# Mutating a minibinder against a Frankia monooxygenase family protein

The target is an antibiotic biosynthesis monooxygenase family protein from an unclassified Frankia.

Target sequence: MLAVMRLRVPVGEAEAFRERAERVLAALAGERGYRWARLGRAVDDSGLWVITSEWDGAGAWRRAVSAFAVRLELTPLMVYAVDEPGAFEVLLAHDGVAGAVRRASDLA

Starting 70-residue minibinder: MLDEIRRLVKRDPKEAFAVITRRVDEILAQGGKSDEDQAELRALVDLRFDAAERMGVGRHLLAEIYANLQ

Here is the predicted structure of the unmutated complex.
Amino acid sequence: MLAVMRLRVPVGEAEAFRERAERVLAALAGERGYRWARLGRAVDDSGLWVITSEWDGAGAWRRAVSAFAVRLELTPLMVYAVDEPGAFEVLLAHDGVAGAVRRASDLA
Amino acid sequence: MLDEIRRLVKRDPKEAFAVITRRVDEILAQGGKSDEDQAELRALVDLRFDAAERMGVGRHLLAEIYANLQ
Repeated sequence: MLAVMRLRVPVGEAEAFRERAERVLAALAGERGYRWARLGRAVDDSGLWVITSEWDGAGAWRRAVSAFAVRLELTPLMVYAVDEPGAFEVLLAHDGVAGAVRRASDLA
Repeated sequence: MLDEIRRLVKRDPKEAFAVITRRVDEILAQGGKSDEDQAELRALVDLRFDAAERMGVGRHLLAEIYANLQ
């Protein structure tokens, strides 16, 4: 499962947002099924951010985002969320060292 | 105090969301570890979700959380 949250953040709020996003990533990292996460900002749009993470499946993501420790930090960021689907199956992964790994679809 | 916030969630959910977020951050800054603090934090987090739903923000994330919290 690949979770993607796009966030529109006003420039004057960027520092406070970054501090909370760091705590969000730390909270996500404590949950079962966590693989990795990234905080990014669009190179050509300084108000557009992304929090992306990978999980062992849709169930792991759902449980993680529902955990109290995650909700405590993540919910405040919902005001910035771009209204787009953010939960994706990982059907193919390519590691620069290990190469391509196909993964079975949970949805068909 | 929670009763006033509950009324605010219905009247002005955007303001309630901001007020709740400030209160949560205050409790955590003061330690937030007592049973009373934890009970307040859980109530505030639930009210903030209600406010977010009324505001229409983060609906894809809310759907994931509601599906699991059932």

The site centres on a helical stretch of the target from Trp61 to Val79, where hydrophobic Phe68, Leu72 and Met78 mingle with charged Arg62, Arg71 and Glu73. Target Met5, Arg20 and a loop carrying Asp83 also contribute. The binder meets this surface with its second, third and fourth helices.

All the complexes here are computed models, and the outcomes are predictions drawn from them, not measurements. Each candidate mutates the template, the best binder so far, and is compared with it.

## Asn68Asp

The first candidate puts aspartate in place of Asn68, a fourth-helix residue that touches target Arg62 and Arg63 and hydrogen-bonds to target Ser66. The mutation is predicted to be tolerated, and without a gain the template stays. Asp68 only grazes target Arg62, suggesting that the original contacts are dispensable.

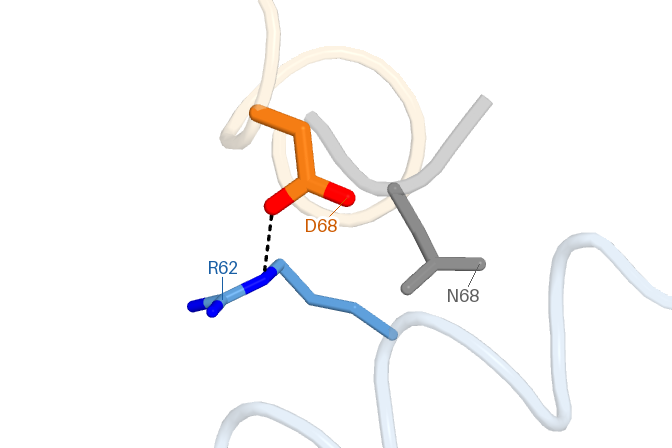
Aspartate (orange) in place of Asn68 (gray) near target Arg62 (blue), with the old binder laid onto the new pose. Throughout, dashed lines are the polar contacts of just the one model drawn; the discussion ignores those that don't recur across predictions.

## Arg42Asp, Leu61Phe and Ala67Val

Aspartate goes in place of Arg42, which rests on target Phe68, and valine in place of Ala67, which has no steady contact. Phenylalanine replaces Leu61, nestled among target Met5, Trp61, Val65, Leu74 and Met78.

The set is predicted to be tolerated, leaving the template unchanged. Phe61 trades target Val65 and Leu74 for Gly86, so this hydrophobic pocket seems able to accommodate a ring.

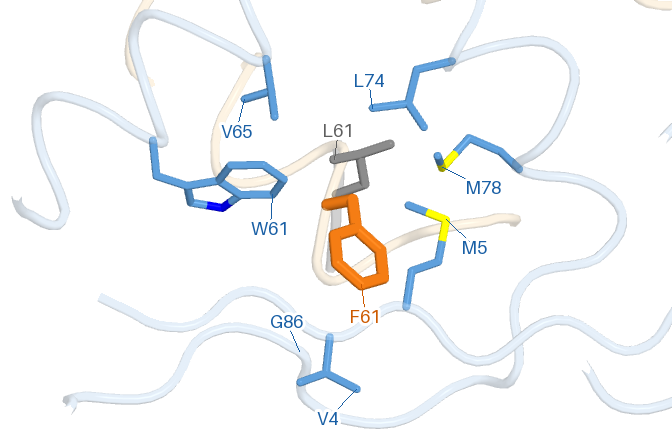
Phenylalanine in place of Leu61, among target Met5, Trp61, Met78 and Gly86.

## Phe17Leu, Asp25Val and His60Val

This candidate has leucine in place of Phe17, which covers target Thr75, Pro76 and Val79. Valines replace Asp25, salt-bridged to target Arg20, and His60, hydrogen-bonded to target Asp83.

The combination is predicted to be severely damaging. The binder cannot be placed reliably, perhaps because several footholds change at once.

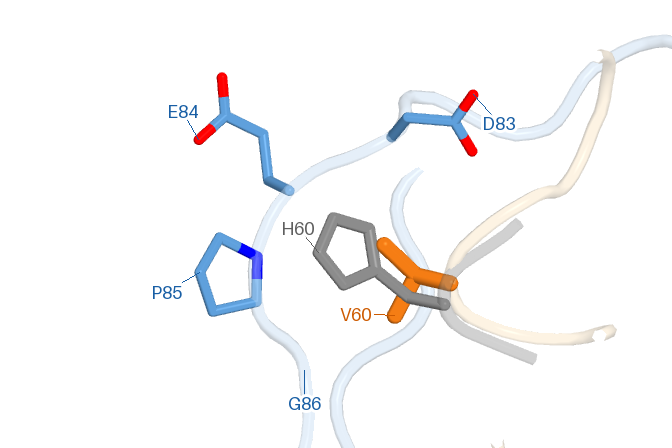
Valine in place of His60, with target Asp83, Glu84 and Pro85.

## Arg42Lys and Leu61Ile

Lysine in place of Arg42, on target Phe68, comes with isoleucine in place of the pocket residue Leu61. The pair is predicted to be tolerated but is not kept. Lys42 preserves its contact and Ile61 reaches target Met5, Trp61 and Met78, again suggesting latitude in hydrophobic shape.

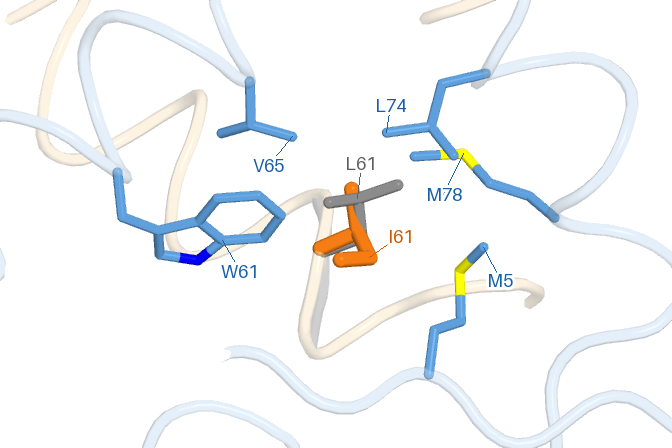
Isoleucine in place of Leu61, among target Met5, Trp61 and Met78.

## Asp46Tyr, Arg48His and Leu62Phe

Tyrosine goes in place of Asp46, the salt-bridge partner of target Arg71. Histidine replaces Arg48, which hydrogen-bonds to the backbone of target Leu72, and phenylalanine replaces Leu62, on target Met78.

These mutations are predicted to be tolerated, and the template stands. Both polar links disappear, but His48 still lies against target Thr75 and Pro76, and Phe62 against target Met78, which may suffice.

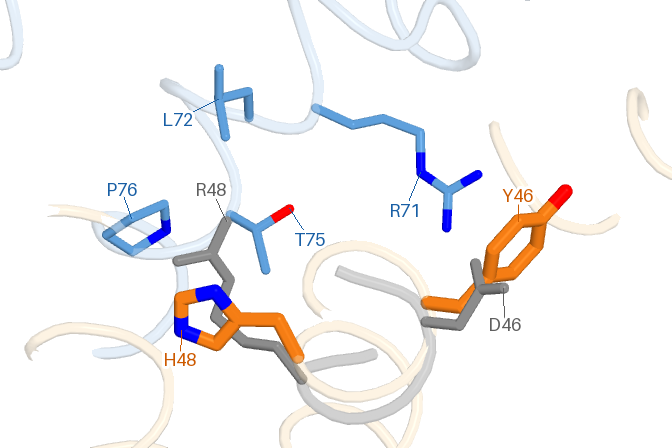
Histidine in place of Arg48 and tyrosine in place of Asp46, near target Arg71, Leu72 and Thr75.

## Glu64Ala

Next is alanine in place of Glu64, which leans on target Trp61 and pairs with target Arg62. The truncation is predicted to be tolerated, though it is not adopted. Ala64 merely brushes those residues, so the salt bridge appears nonessential.

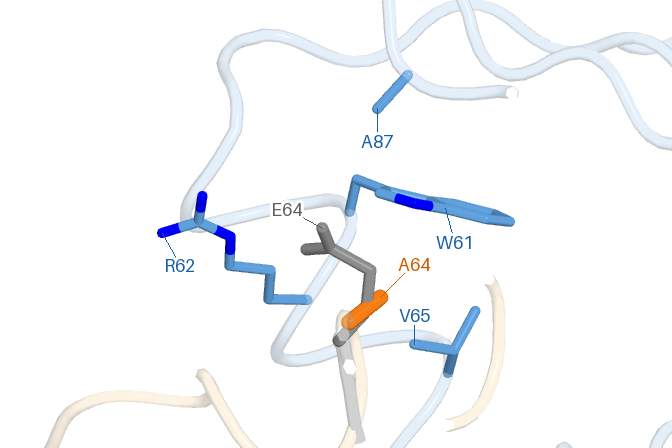
Alanine in place of Glu64, beside target Trp61 and Arg62.

## Val24Ser and Leu61Ala

Serine in place of Val24, which skims target Leu72, accompanies alanine in place of Leu61 in the pocket. Together they are predicted to be damaging. Ala61 loses the pocket contacts, and its backbone instead hydrogen-bonds to target Asp83 and Glu84. A methyl group is probably too small to anchor the helix, although Ser24 may contribute.

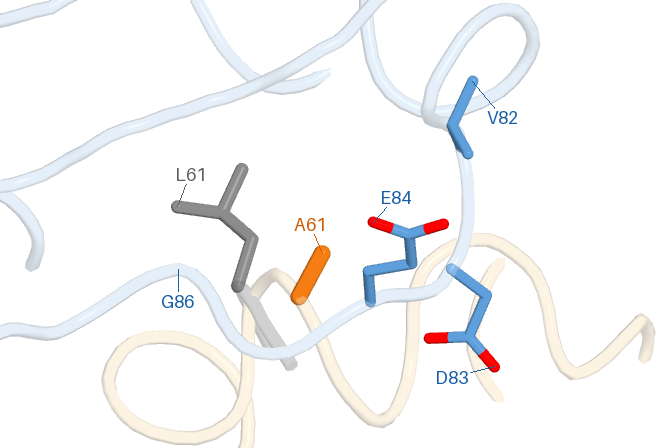
Alanine in place of Leu61 near target Asp83 and Glu84, with the old binder laid onto the new pose.

## Leu28Lys and Arg59Asn

This candidate puts lysine in place of Leu28, a second-helix residue touching target Leu72, and asparagine in place of Arg59, salt-bridged to target Asp83. The pair is predicted to be advantageous and becomes the template.

Lys28 keeps the contact with target Leu72 and adds a salt bridge to target Glu73, despite the nearby positive charge of target Arg23. Asn59 hardly reaches its partner, so the new bridge is the likelier benefit, though neither mutation is tested alone.

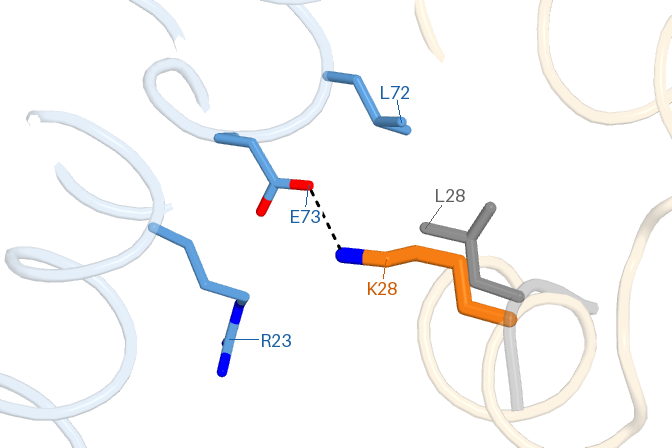
Lysine in place of Leu28, with target Arg23, Leu72 and Glu73.

## Lys28Leu, Glu64Ala and Asn68Asp

Leucine returns in place of Lys28, the partner of target Glu73. Alanine replaces Glu64, paired with target Arg62, and aspartate replaces Asn68, bonded to target Ser66.

The trio is predicted to be damaging. Asp68 keeps the hydrogen bond, but both salt bridges vanish. Since Ala64 and Asp68 are each tolerated in the starting design, suspicion falls on losing Lys28, though the effects could be cumulative.

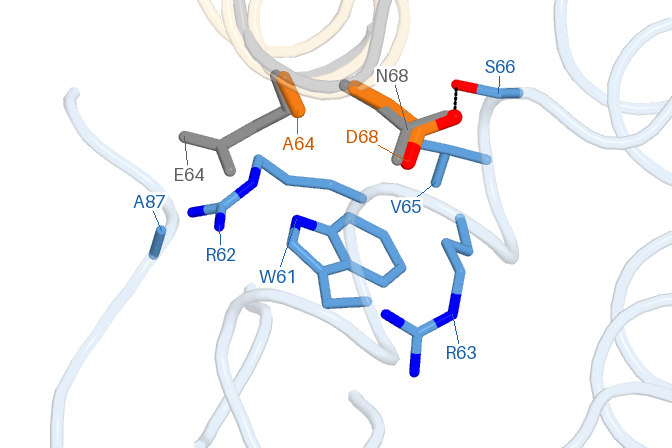
Aspartate in place of Asn68 and alanine in place of Glu64, near target Trp61, Arg62 and Ser66.

## Met1Pro, Phe49Glu and Asn59Arg

Proline goes in place of Met1, which has no steady contact, and glutamate in place of Phe49, a third-helix residue now against target Thr75 and Met78. Arginine returns in place of Asn59, beside target Asp83. This set is predicted to be advantageous, and all three mutations enter the template.

Glu49 forms a salt bridge with target Arg71 and a hydrogen bond with target Thr75, while Arg59 regains its bridge. Better charge matching is a plausible reason, but the credit cannot be divided.

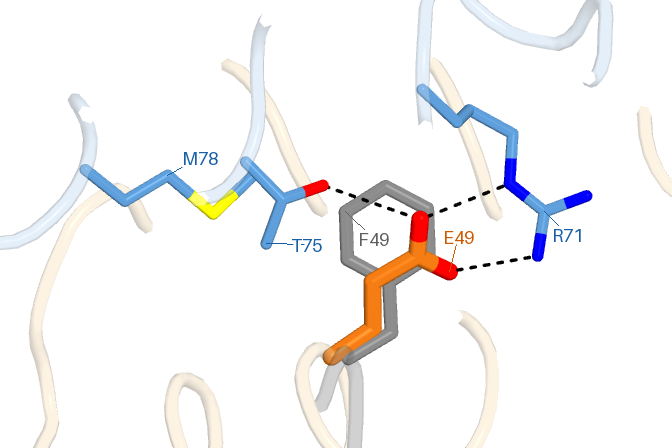
Glutamate in place of Phe49, with target Arg71, Thr75 and Met78.

## Asp25Tyr, Leu41Trp and Glu49Gln

Tyrosine in place of Asp25 and glutamine in place of Glu49 alter the partners of target Arg20 and Arg71. Tryptophan replaces Leu41, which grazes target Phe68 and Leu72.

The result is predicted to be severely damaging. Trp41 packs more closely, and Tyr25 and Gln49 hydrogen-bond to target Arg20 and Thr75 respectively, but these contacts apparently cannot make up for the lost salt bridges.

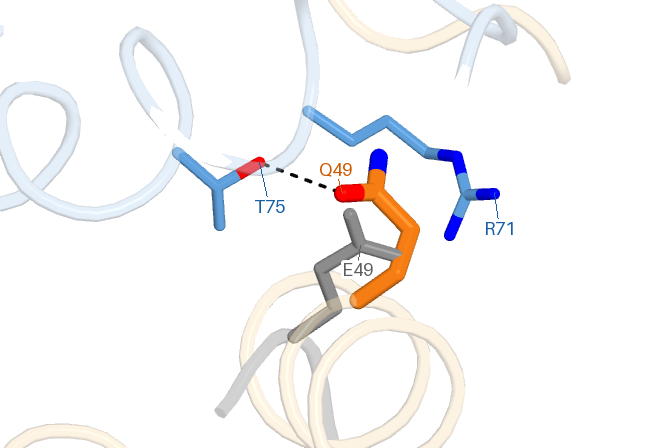
Glutamine in place of Glu49, beside target Arg71 and Thr75.

## Leu41Gln, Arg42Gly and Leu62Ser

Near target Phe68, glutamine goes in place of Leu41 and glycine in place of Arg42. Serine replaces Leu62, on target Met78.

The changes are predicted to be damaging. All three new residues make only glancing contact. Lost packing is a likely cause, and glycine may also destabilize the helix.

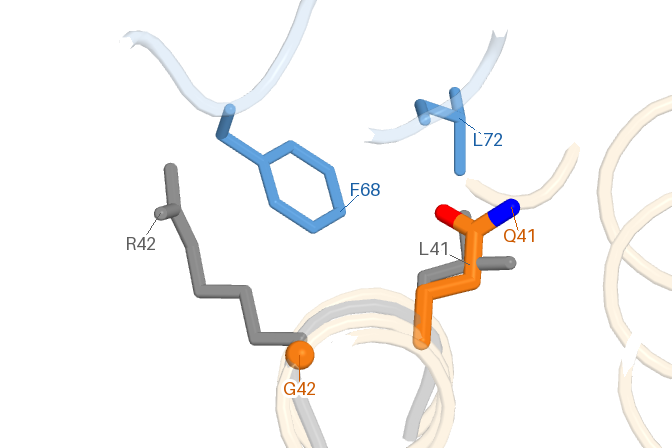
Glutamine in place of Leu41 and glycine in place of Arg42, near target Phe68 and Leu72.

## Glu49Asn, Val57Ile and His60Val

Here asparagine stands in place of Glu49, paired with target Arg71. Isoleucine replaces the loop residue Val57, on target Met78 and Val79, and valine replaces His60, bonded to target Asp83.

This combination is predicted to be damaging. Ile57 keeps its contacts and Val60 bonds through its backbone, but the salt bridges at binder positions 49 and 59 disappear, which may explain the decline.

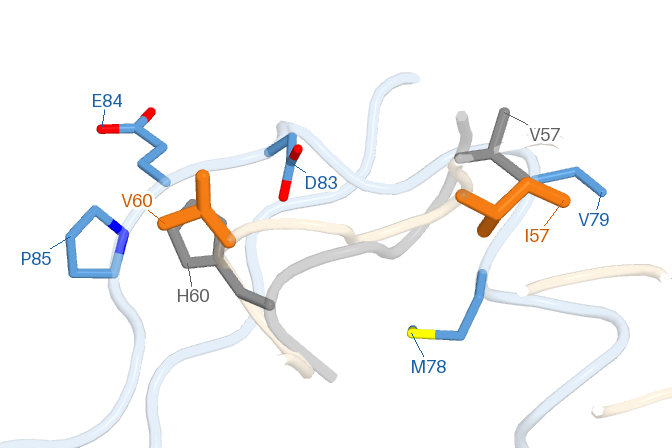
Valine in place of His60 and isoleucine in place of Val57, with target Met78, Val79 and Asp83.

## Arg48Lys

Lysine goes in place of Arg48, which touches target Thr75 and Pro76 and bonds to the backbone of target Leu72. The swap is predicted to be damaging. Lys48 retains only target Thr75, and neighbouring Glu49 loses its hydrogen bond to that threonine. Lysine may be unsettling the local polar network.

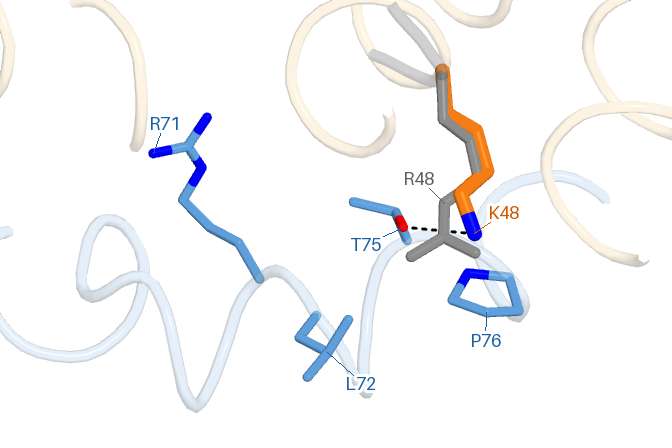
Lysine in place of Arg48, near target Leu72, Thr75 and Pro76.

## Val24Ile, Arg42Glu and Arg59Phe

This candidate has isoleucine in place of Val24, near target Leu72, glutamate in place of Arg42, on target Phe68, and phenylalanine in place of Arg59, paired with target Asp83.

It is predicted to be severely damaging. Ile24 and Glu42 keep similar contacts, while Phe59 loses the salt bridge. An earlier template manages without that bridge, so the contacts do not fully explain so large a drop.

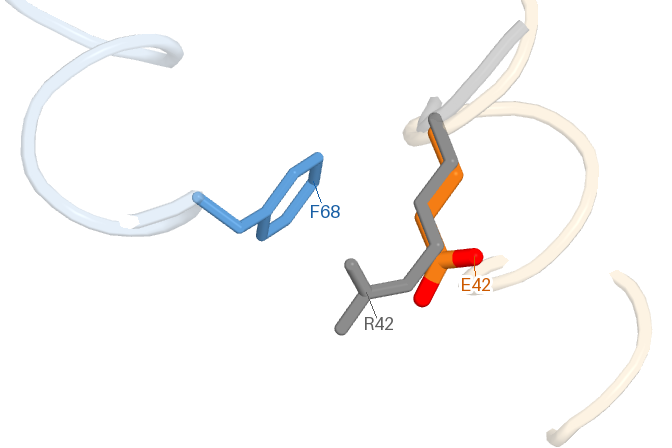
Glutamate in place of Arg42, beside target Phe68.

## Arg48Gln

Now glutamine goes in place of Arg48, against target Leu72, Thr75 and Pro76. The mutation is predicted to be advantageous and joins the template.

Like lysine, Gln48 keeps only target Thr75, but this time Glu49 holds its hydrogen bond to that threonine and also packs against it. A neutral neighbour may leave the glutamate freer to engage the target.

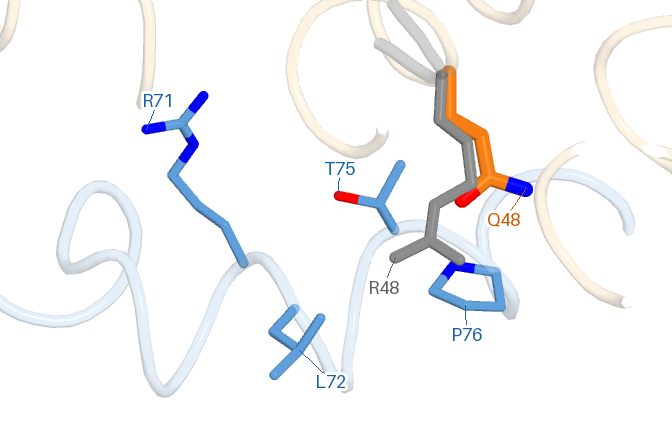
Glutamine in place of Arg48, near target Leu72, Thr75 and Pro76.

## Thr21Ala and Glu49Tyr

Alanine in place of Thr21, which skims target Arg20 and Pro76, comes with tyrosine in place of Glu49, the partner of target Arg71 and Thr75.

The pair is predicted to be severely damaging. Ala21 makes no steady contact, and Tyr49 lies against target Arg71, Thr75 and Met78 without the salt bridge or hydrogen bond. Losing those polar links is the likelier cause.

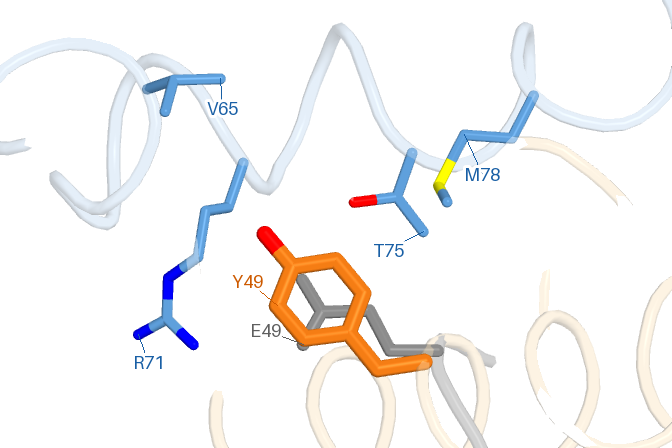
Tyrosine in place of Glu49, with target Arg71, Thr75 and Met78.

## Lys28Arg, Val57Ile and Glu64Asp

Arginine goes in place of Lys28, paired with target Glu73, and aspartate in place of Glu64, paired with target Arg62. Isoleucine replaces Val57, on target Met78 and Val79.

The set is predicted to be tolerated, and the template remains. Both salt bridges and the loop's packing survive, probably because each side chain keeps its chemical character.

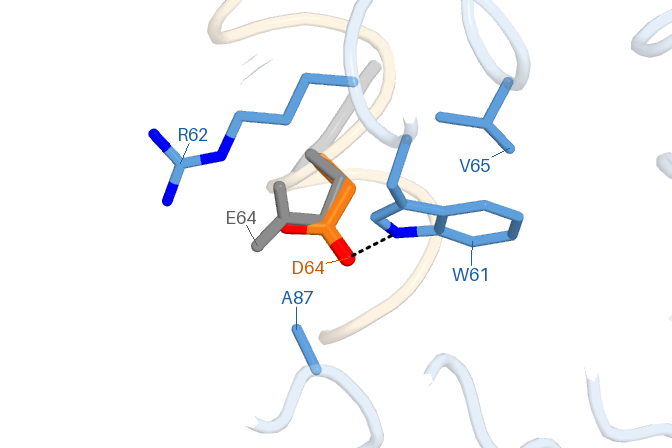
Aspartate in place of Glu64, beside target Trp61 and Arg62.

## Arg42Glu and Leu62Phe

Glutamate in place of Arg42, on target Phe68, joins phenylalanine in place of Leu62, on target Met78. Together they are predicted to be damaging.

Both contacts persist, but Glu49 lets go of target Thr75 and Leu61 of target Trp61. Phe62 and an acidic residue 42 each appear in tolerated candidates earlier, so the cost may depend on context.

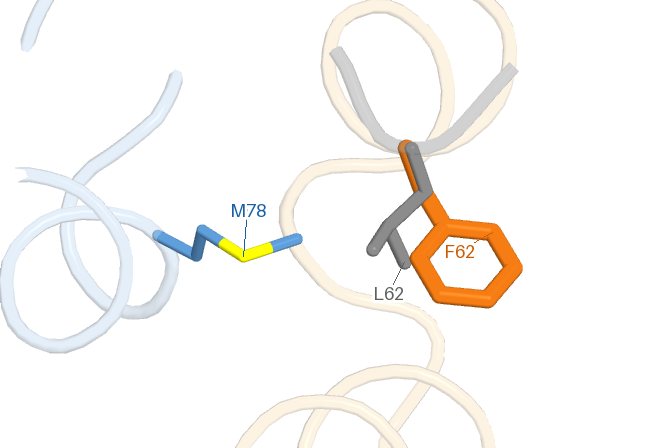
Phenylalanine in place of Leu62, beside target Met78.

## The resulting binder

The best design is the template that gains Gln48 and also carries Pro1, Lys28 and Glu49. Together these mutations are predicted to be strongly advantageous over the start.

Final sequence: PLDEIRRLVKRDPKEAFAVITRRVDEIKAQGGKSDEDQAELRALVDLQEDAAERMGVGRHLLAEIYANLQ

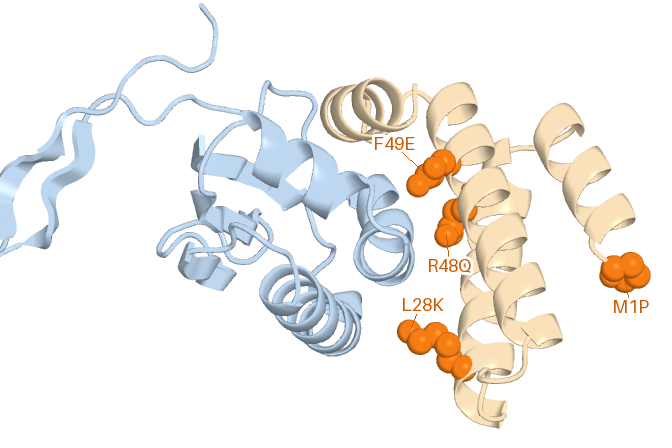
The final complex, with the target pale blue, the binder pale orange and side chains that differ from the start as orange spheres.

## What this target wants

The predictions favor a polar centre on the binder's third helix. Glutamate at 49 faces target Arg71 and Thr75, and neutral glutamine beside it at 48 is the only improvement isolated by a single mutation. Around this centre they favor complementary charges: an acid at 25 for target Arg20, lysine or arginine at 28 for target Glu73 and, less certainly, arginine at 59 for target Asp83.

They also favor a substantial hydrophobic side chain at binder position 61, where leucine, isoleucine and phenylalanine all fit. Binder Phe17, Val45, Val57 and Leu62 supply further packing, and His60 meets the target's Asp83 loop. Binder positions 64 and 68 are more forgiving when changed singly.

The predictions argue against lysine at 48. With less certainty, because these mutations come in groups, they also discourage removing the charge at 49, shrinking 61 or 62, and putting glycine or glutamate at 42.